# Mutating a nanobody against a bacterial glutaredoxin

The target was a glutaredoxin from Gammaproteobacteria, a member of a family of small thiol-disulfide exchange proteins.

Target sequence: MMALYHFETCPYCHKVRHFLGQHALAIELRDTANDVTAKSELIAGGGRHRVPCLRIQKPDDTVEWLFESDDIIAYLKAWLSAH

Starting nanobody sequence: EVQLQASGGGLVQAGGSLRLSCAASGRTSSIKAMAWFRQAPGKEREFVTAIFLKSGRTSYTDSVKGRFTISRDNAKNTVYLEMNSLKPEDTAVYYCATLKAYSPDGIYDEEDVRYWGQGTQVTVSS

The two are predicted to dock like this:
């Protein structure tokens, strides 16, 4: 359903991962530094190698690629409220 | 609400040096990275260099590597751009910026910018 494309040393990624830990969210992490497939997926789907990016697969099989750490955290807060 | 004030521009002969400063004010604790961009007459604004404030990690566009150095003084919320071996091609308005994204190759574009400062003119005569 959701996967976080991230880079270990990126401080914006650290902000999102910290939020995940605070809420015990088990979202798949894809490391674009060490995983060539993750990097390729991000570029092909999101259009740029920028991290963090949240990949959201919706019920209608469409995929949203959400960039920007504060926007990602806002989305996750809303998702938590609905589930 | 971050304000960025760039200064230190001017006219210099080719081969000379200049030092630009960018002071940040407002909610400076939210800033993780700062960068310099430049816009030459008739050209798109382009990335020059960036620094991540906590780690001190830097990156540079290829055309300035070895000639330009970005540094920071976190106590003053200020970054500096030391420009050496200046060329006429370096003539541009230089903009300080804060970043909102991480690029693993260290090269950024305008979409990566959260806040812009006003530009300072650098003119390099031959």
């Amino acid at each position: 359903m959701m996967a976080l494309y991230h880079f270990e040393t990126c401080p914006y990624c650290h902000k999102v991962r910290h939020f995940l830990g605070q809420h015990a969210l088990a979202i798949e992490l894809r490391d674009t530094a060490n995983d060539v497939t993750a990097k390729s997926e991000l570029i092909a789907g999101g259009g740029r190698h920028r991290v963090p990016c949240l990949r959201i697969q919706k019920p209608d099989d469409t995929v949203e690629w959400l960039f920007e750490s504060d926007d990602i955290i806002a989305y996750l807060k809303a998702w938590l409220s609905a589930h | 609400e971050v304000q960025l004030q760039a200064s230190g521009g001017g006219l210099v002969q080719a081969g000379g040096s200049l030092r630009l400063s960018c002071a940040a004010s407002g909610r400076t604790s939210s800033i993780k990275a700062m960068a310099w961009f430049r816009q030459a007459p008739g050209k798109e604004r382009e990335f020059v260099t960036a620094i991540f404030l906590k780690s001190g990690r830097t990156s540079y566009t290829d055309s300035v590597k070895g000639r330009f150095t970005i540094s920071r003084d976190n106590a003053k919320n200020t970054v500096y751009l030391e420009m050496n071996s200046l060329k006429p091609e370096d003539t541009a308005v230089y903009y300080c910026a804060t970043l909102k994204a991480y690029s693993p190759d260290g090269i950024y574009d305008e979409e990566d910018v959260r806040y812009w400062g006003q530009g300072t003119q650098v003119t390099v005569s031959s």

Residues are numbered sequentially along each chain, not by an antibody scheme. No affinities were measured; all structures and outcomes here are predictions.

The site on the target combined a largely nonpolar surface (F7, C10, P11, Y12 and V51) with charged loop residues, notably R48, R50 and E68. The binder's K32 in CDR1 and F52 in CDR2 rested on target P11 and Y12, while CDR3 supplied the other contacts. Each mutant was built from, and compared with, the best design so far, called the working design.

## Mutant 1: F52Y/R114K

After F52Y/R114K, the binder was predicted to bind more loosely. Tyrosine added a hydroxyl to the ring lying against target P11 and Y12, while binder R114 in CDR3 had made no steady contact. The mutant could not be placed confidently, and neither mutation could be singled out.

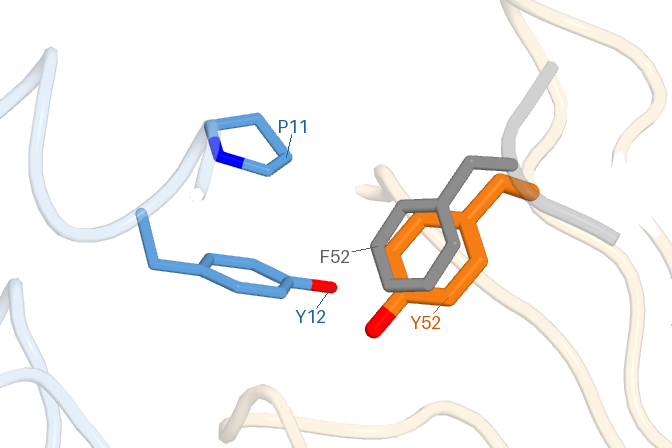
F52Y is shown beside target P11 and Y12, with the old side chain gray, the new one orange and target residues blue. Dashes in these pictures mark polar contacts in a single prediction; a bond that most other predictions lack is treated as absent in the text.

## Mutant 2: F52V/A101G

In the F52V/A101G variant, modelled recognition of the target was poorer. Binder F52 had covered target P11 and Y12, whereas A101 in CDR3 had only grazed target Y12 and V51. No reliable pose emerged. Valine may have offered too little surface, or glycine may have loosened the loop.

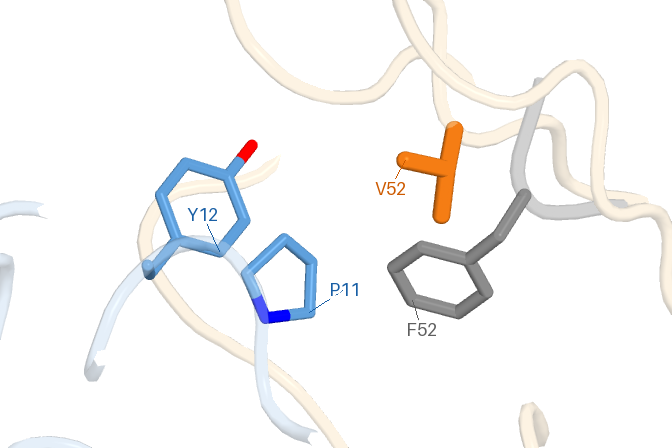
F52V is shown with target P11 and Y12.

## Mutant 3: P104E

The model indicated that P104E weakened the interface. This CDR3 proline had packed against target F7 and H49, and the glutamate's position was uncertain. A flexible, charged side chain probably suited these rings less well than a rigid, nonpolar one.

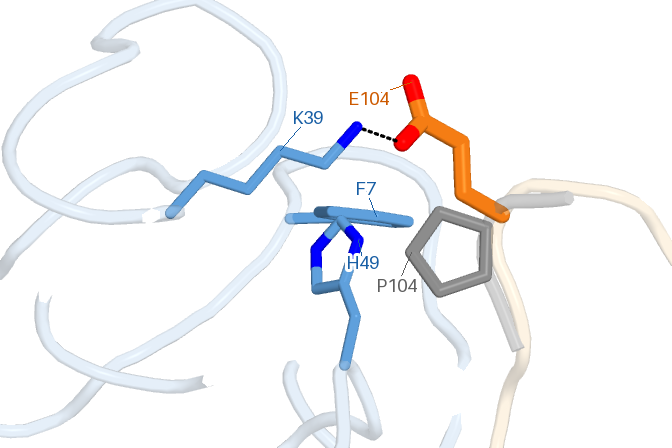
P104E is shown with target F7, K39 and H49.

## Mutant 4: A101Q/P104Y

After A101Q/P104Y, the binder was predicted to bind more tightly. Glutamine reached target R50 and F67, replacing alanine's marginal contacts. Tyrosine retained the packing on target F7 and H49 and extended it to A33. Both larger side chains plausibly filled unused space, although their contributions could not be separated. This became the working design.

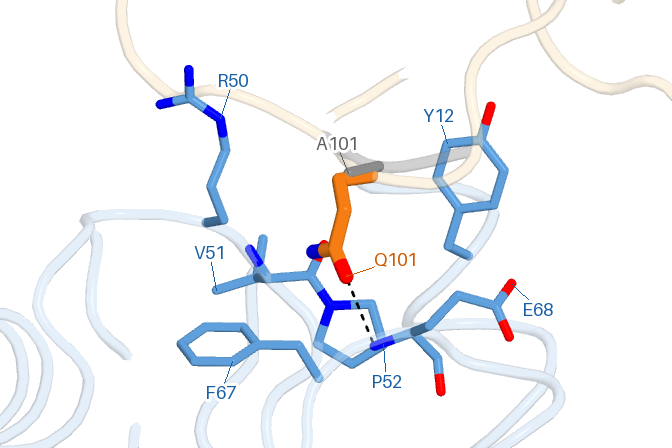
A101Q is shown among target Y12, R50, V51, P52, F67 and E68.

## Mutant 5: S103D/I107L

In the S103D/I107L variant, predicted recognition was essentially unchanged. Binder residue 103 still lay against target R50, but traded its hydrogen bond there for a salt bridge to target R48. The backbone hydrogen bond of binder residue 107 likewise moved from R50 to R48.

Elsewhere, binder E111 switched its salt bridge from R48 to R50, and binder Y104 gained a backbone hydrogen bond with target H49 but lost touch with A33. Binder K32 lost a contact with target K15. The gains and losses apparently balanced, and the mutations were not kept.

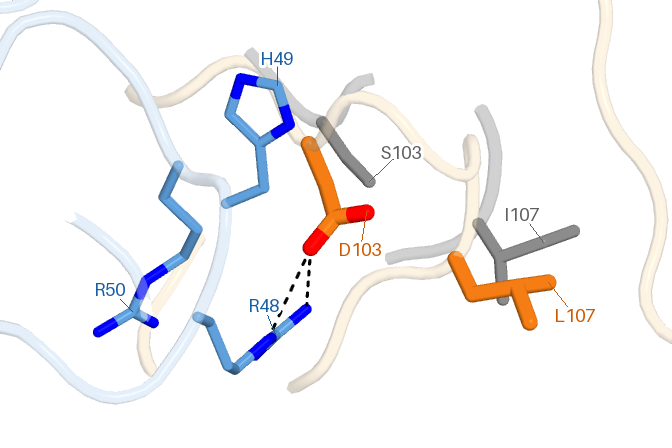
S103D and I107L are shown with target R48, H49 and R50.

## Mutant 6: K32W/D112W

According to the model, K32W/D112W greatly weakened the interface. Binder K32 had touched target P11, Y12 and K15, and binder D112 had formed salt bridges with target R48 and R50. The mutant had no dependable pose. Losing the carboxylate was a plausible cause, but either bulky indole might also have crowded the site.

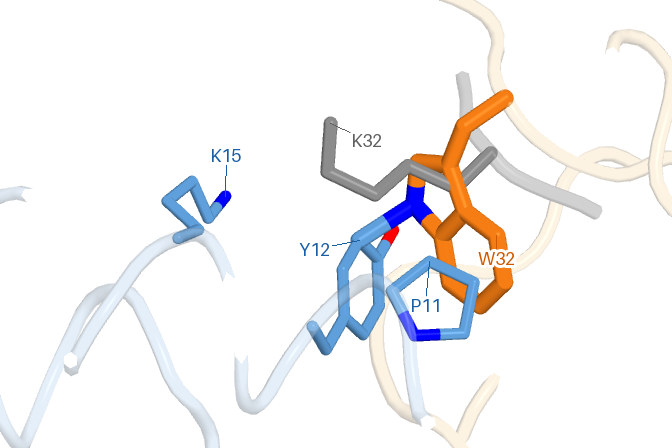
K32W is shown with target P11, Y12 and K15.

## Mutant 7: Q101R/Y104A

After Q101R/Y104A, binding was expected to be much looser. Binder Q101 had rested on target R50 and F67, and Y104 on target F7, A33 and H49. The new arrangement was unresolved. Arginine may have been repelled by R50, while alanine offered little of tyrosine's packing surface.

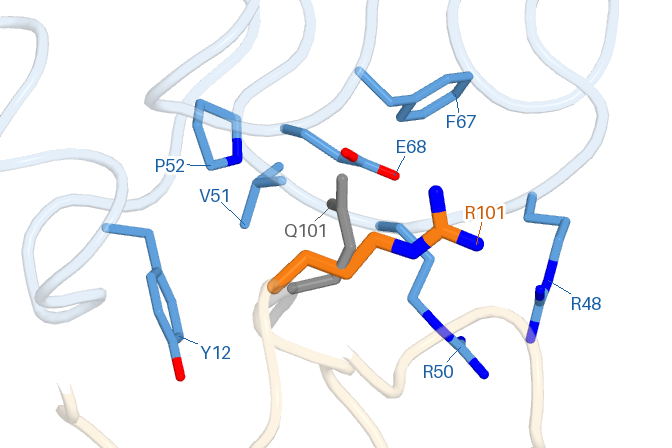
Q101R is shown among target Y12, R48, R50, V51, P52, F67 and E68.

## Mutant 8: F52Y

In the F52Y variant, computed recognition was far poorer. The phenylalanine had packed on target P11 and Y12, and the tyrosine version could not be positioned reliably. One added hydroxyl was thus enough to upset this design, for reasons the contacts did not reveal.

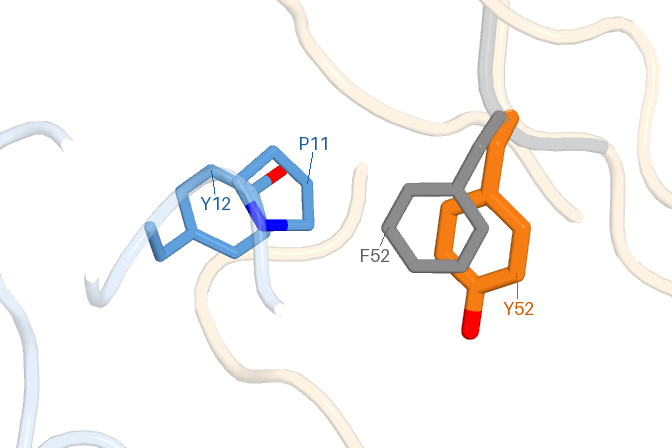
F52Y is shown against target P11 and Y12.

## Mutant 9: F52Y/Y102H

The model indicated that F52Y/Y102H strengthened the interface. Binder Y52 packed on target P11 and Y12, as phenylalanine had. In CDR3, H102 kept the contacts with target F7 and C10 and the backbone hydrogen bond to V51, but no longer packed on V51.

Because F52Y alone had fared badly in the same background, Y102H evidently changed its effect. The smaller ring may have let the loops settle differently, though the contacts showed no clear gain and Y102H was never tested alone. Both mutations entered the working design.

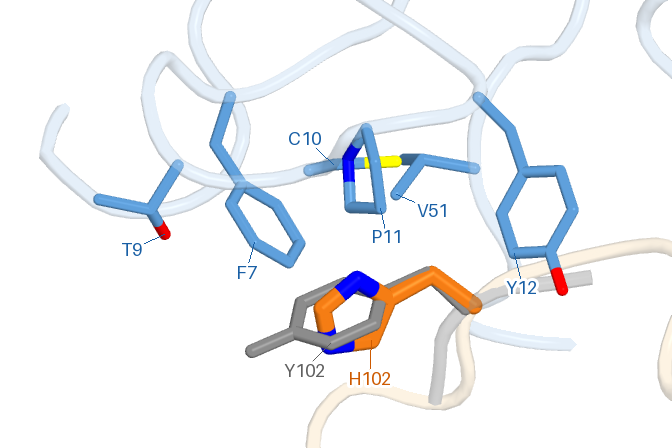
Y102H is shown with target F7, T9, C10, P11, Y12 and V51.

## Mutant 10: K100Y

After K100Y, the binder was predicted to bind far more loosely. In the working design, this CDR3 lysine lay against target E68 and formed a salt bridge with it. The mutant's pose was uncertain, but neutral tyrosine could not supply that charge pairing, which probably mattered.

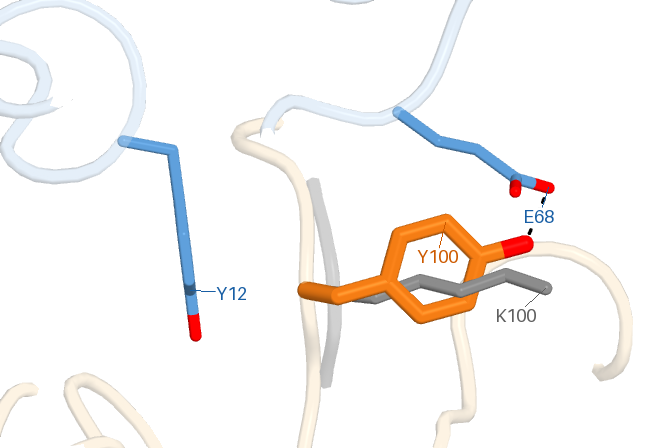
K100Y is shown with target Y12 and E68.

## Mutant 11: D109E

In the D109E variant, modelled recognition was much poorer. The CDR3 aspartate had formed a salt bridge with target R48, whereas glutamate only brushed R48 and R50. The charge was conserved, so the extra methylene group probably put the carboxylate out of position.

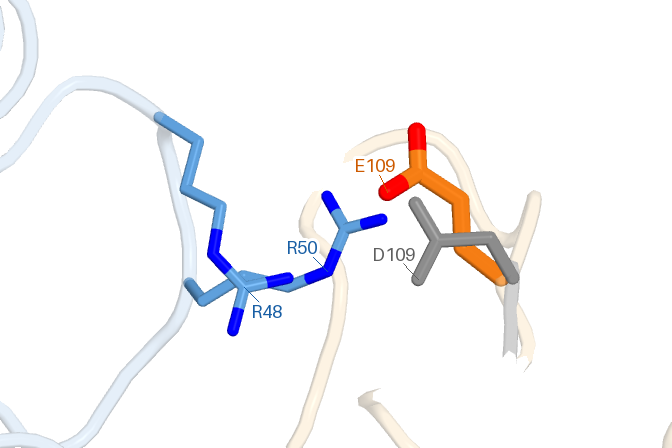
D109E is shown with target R48 and R50.

## Mutant 12: H102F/S103E

By the model's account, H102F/S103E severely weakened the interface. Binder H102 had contacted target F7, C10 and the V51 backbone, and S103 had hydrogen-bonded to target R50. No trustworthy pose was found. Phenylalanine removed the ring's polar atoms and glutamate added length and charge; either could have disturbed the loop.

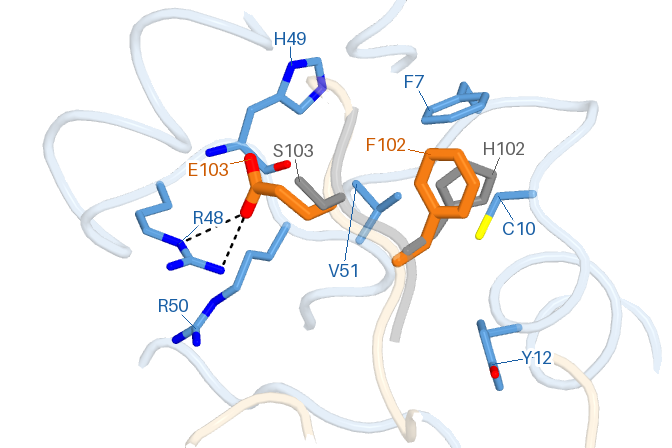
H102F and S103E are shown with target F7, C10, Y12, R48, H49, R50 and V51.

## Mutant 13: L99A/E111D

After L99A/E111D, binding was predicted to be much looser. Both mutations shortened CDR3 side chains, and the resulting complex was poorly defined. Binder L99 had bonded to target Y12 through its backbone, which alanine could also do, so any cost there may have involved loop support. Aspartate may have been too short to keep binder E111's salt bridge with target R48.

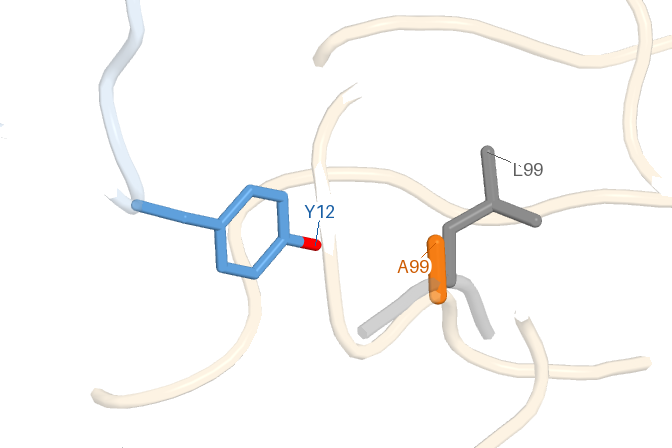
L99A is shown with target Y12.

## Mutant 14: K100H/S103A

In the K100H/S103A variant, predicted recognition fell sharply, and no pose was convincing. Histidine, shorter and mostly uncharged, was probably a poor substitute for lysine opposite target E68. Alanine lacked serine's hydroxyl for bonding to target R50. Either change could have been responsible.

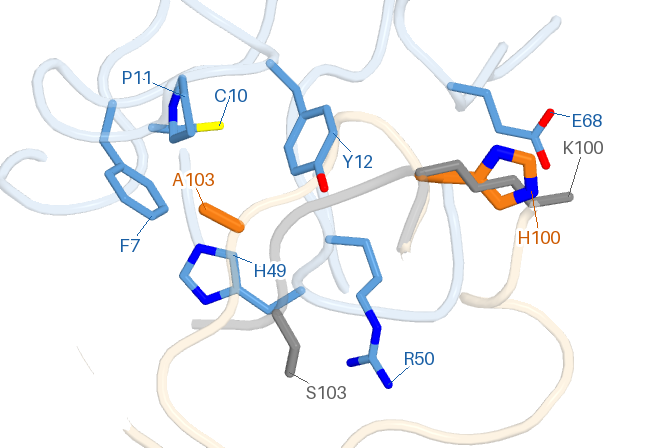
S103A and K100H are overlaid on the earlier design's pose, with target F7, C10, P11, Y12, H49, R50 and E68.

## Mutant 15: K100D/Y104N

The model indicated that K100D/Y104N greatly weakened the interface. Aspartate put a negative charge where lysine had paired with target E68. Asparagine removed the ring covering target F7, A33 and H49, at a position that also shared a backbone hydrogen bond with H49. Repulsion and lost packing were both plausible, though the pose was too uncertain to confirm either.

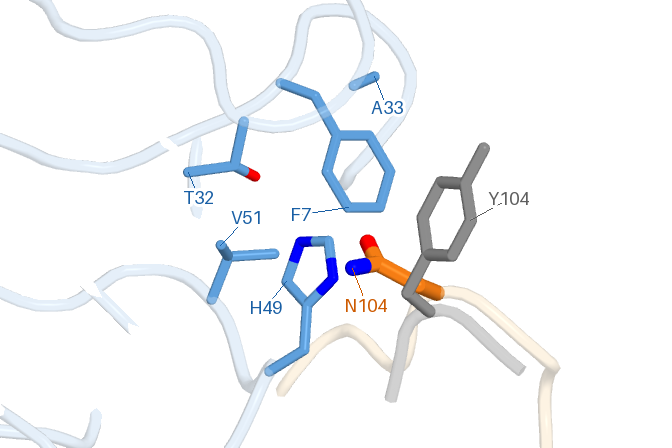
Y104N is overlaid on the earlier design's pose, with target F7, T32, A33, H49 and V51.

## Mutant 16: S103E

After S103E, the binder was expected to bind far more loosely. Serine had packed against and hydrogen-bonded to target R50, and its replacement could not be placed confidently. This mutation alone could therefore account for mutant 12. Since aspartate had been tolerated alongside I107L in an earlier background, glutamate's length was a likelier problem than its charge.

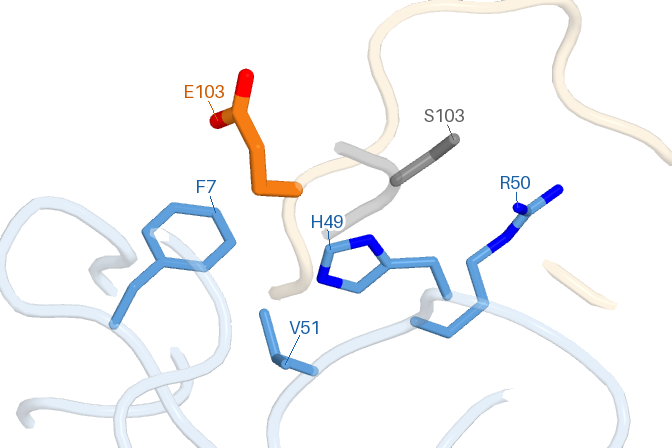
S103E is overlaid on the earlier design's pose, with target F7, H49, R50 and V51.

## Mutant 17: K32L

In the K32L variant, computed recognition was better. Leucine packed on the same target residues as lysine, P11 and Y12. An uncharged aliphatic side chain probably suited their rings better, and it also removed a positive charge near target K15. The mutation was kept.

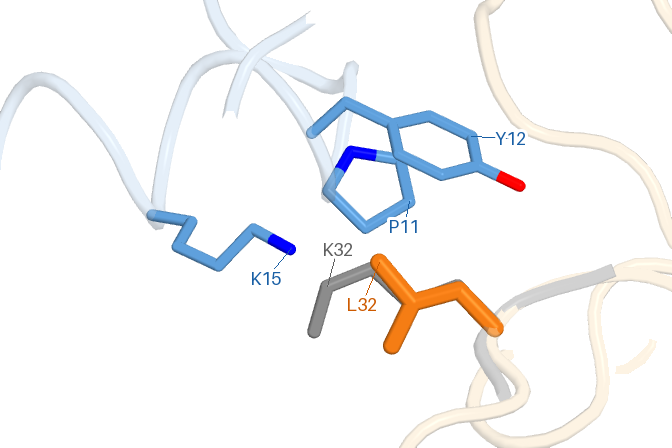
K32L is shown with target P11, Y12 and K15.

## The final design

Mutant 17 was the best overall, carrying K32L, F52Y, A101Q, Y102H and P104Y. It was predicted to bind far better than the starting nanobody, although confidence in its interface was only moderate.

Final sequence: EVQLQASGGGLVQAGGSLRLSCAASGRTSSILAMAWFRQAPGKEREFVTAIYLKSGRTSYTDSVKGRFTISRDNAKNTVYLEMNSLKPEDTAVYYCATLKQHSYDGIYDEEDVRYWGQGTQVTVSS

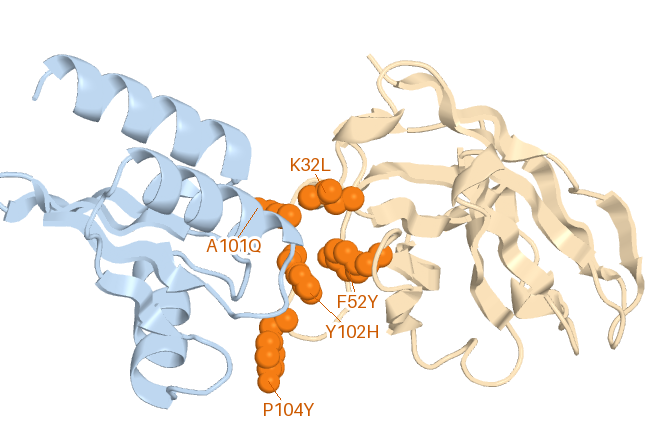
The final complex is shown with the target pale blue, the binder pale orange and the mutated side chains as orange spheres.

## What the target wants from a binder

The predictions favored nonpolar cover over target P11 and Y12, supplied by leucine at binder position 32 and an aromatic ring at 52. Tyrosine at 52 was favorable only together with histidine at 102, which met target F7, C10 and the V51 backbone. Binder Q101 against target R50 and Y104 across target F7, A33 and H49 were also favored as a pair.

The charged residues appeared to need complementary partners of the right length. Binder K100 paired with target E68, while binder D109, E111 and D112 engaged target R48 and R50. The small, polar S103 and the backbone of binder I107 also bonded to R50, and the backbone of binder L99 bonded to target Y12.

The single mutations argued against tyrosine at binder position 100 and glutamate at 103, 104 or 109. The double mutants suggested, less directly, avoiding other replacements of K100, arginine at 101, small residues at 104, and shortening or removing the acids at 111 and 112.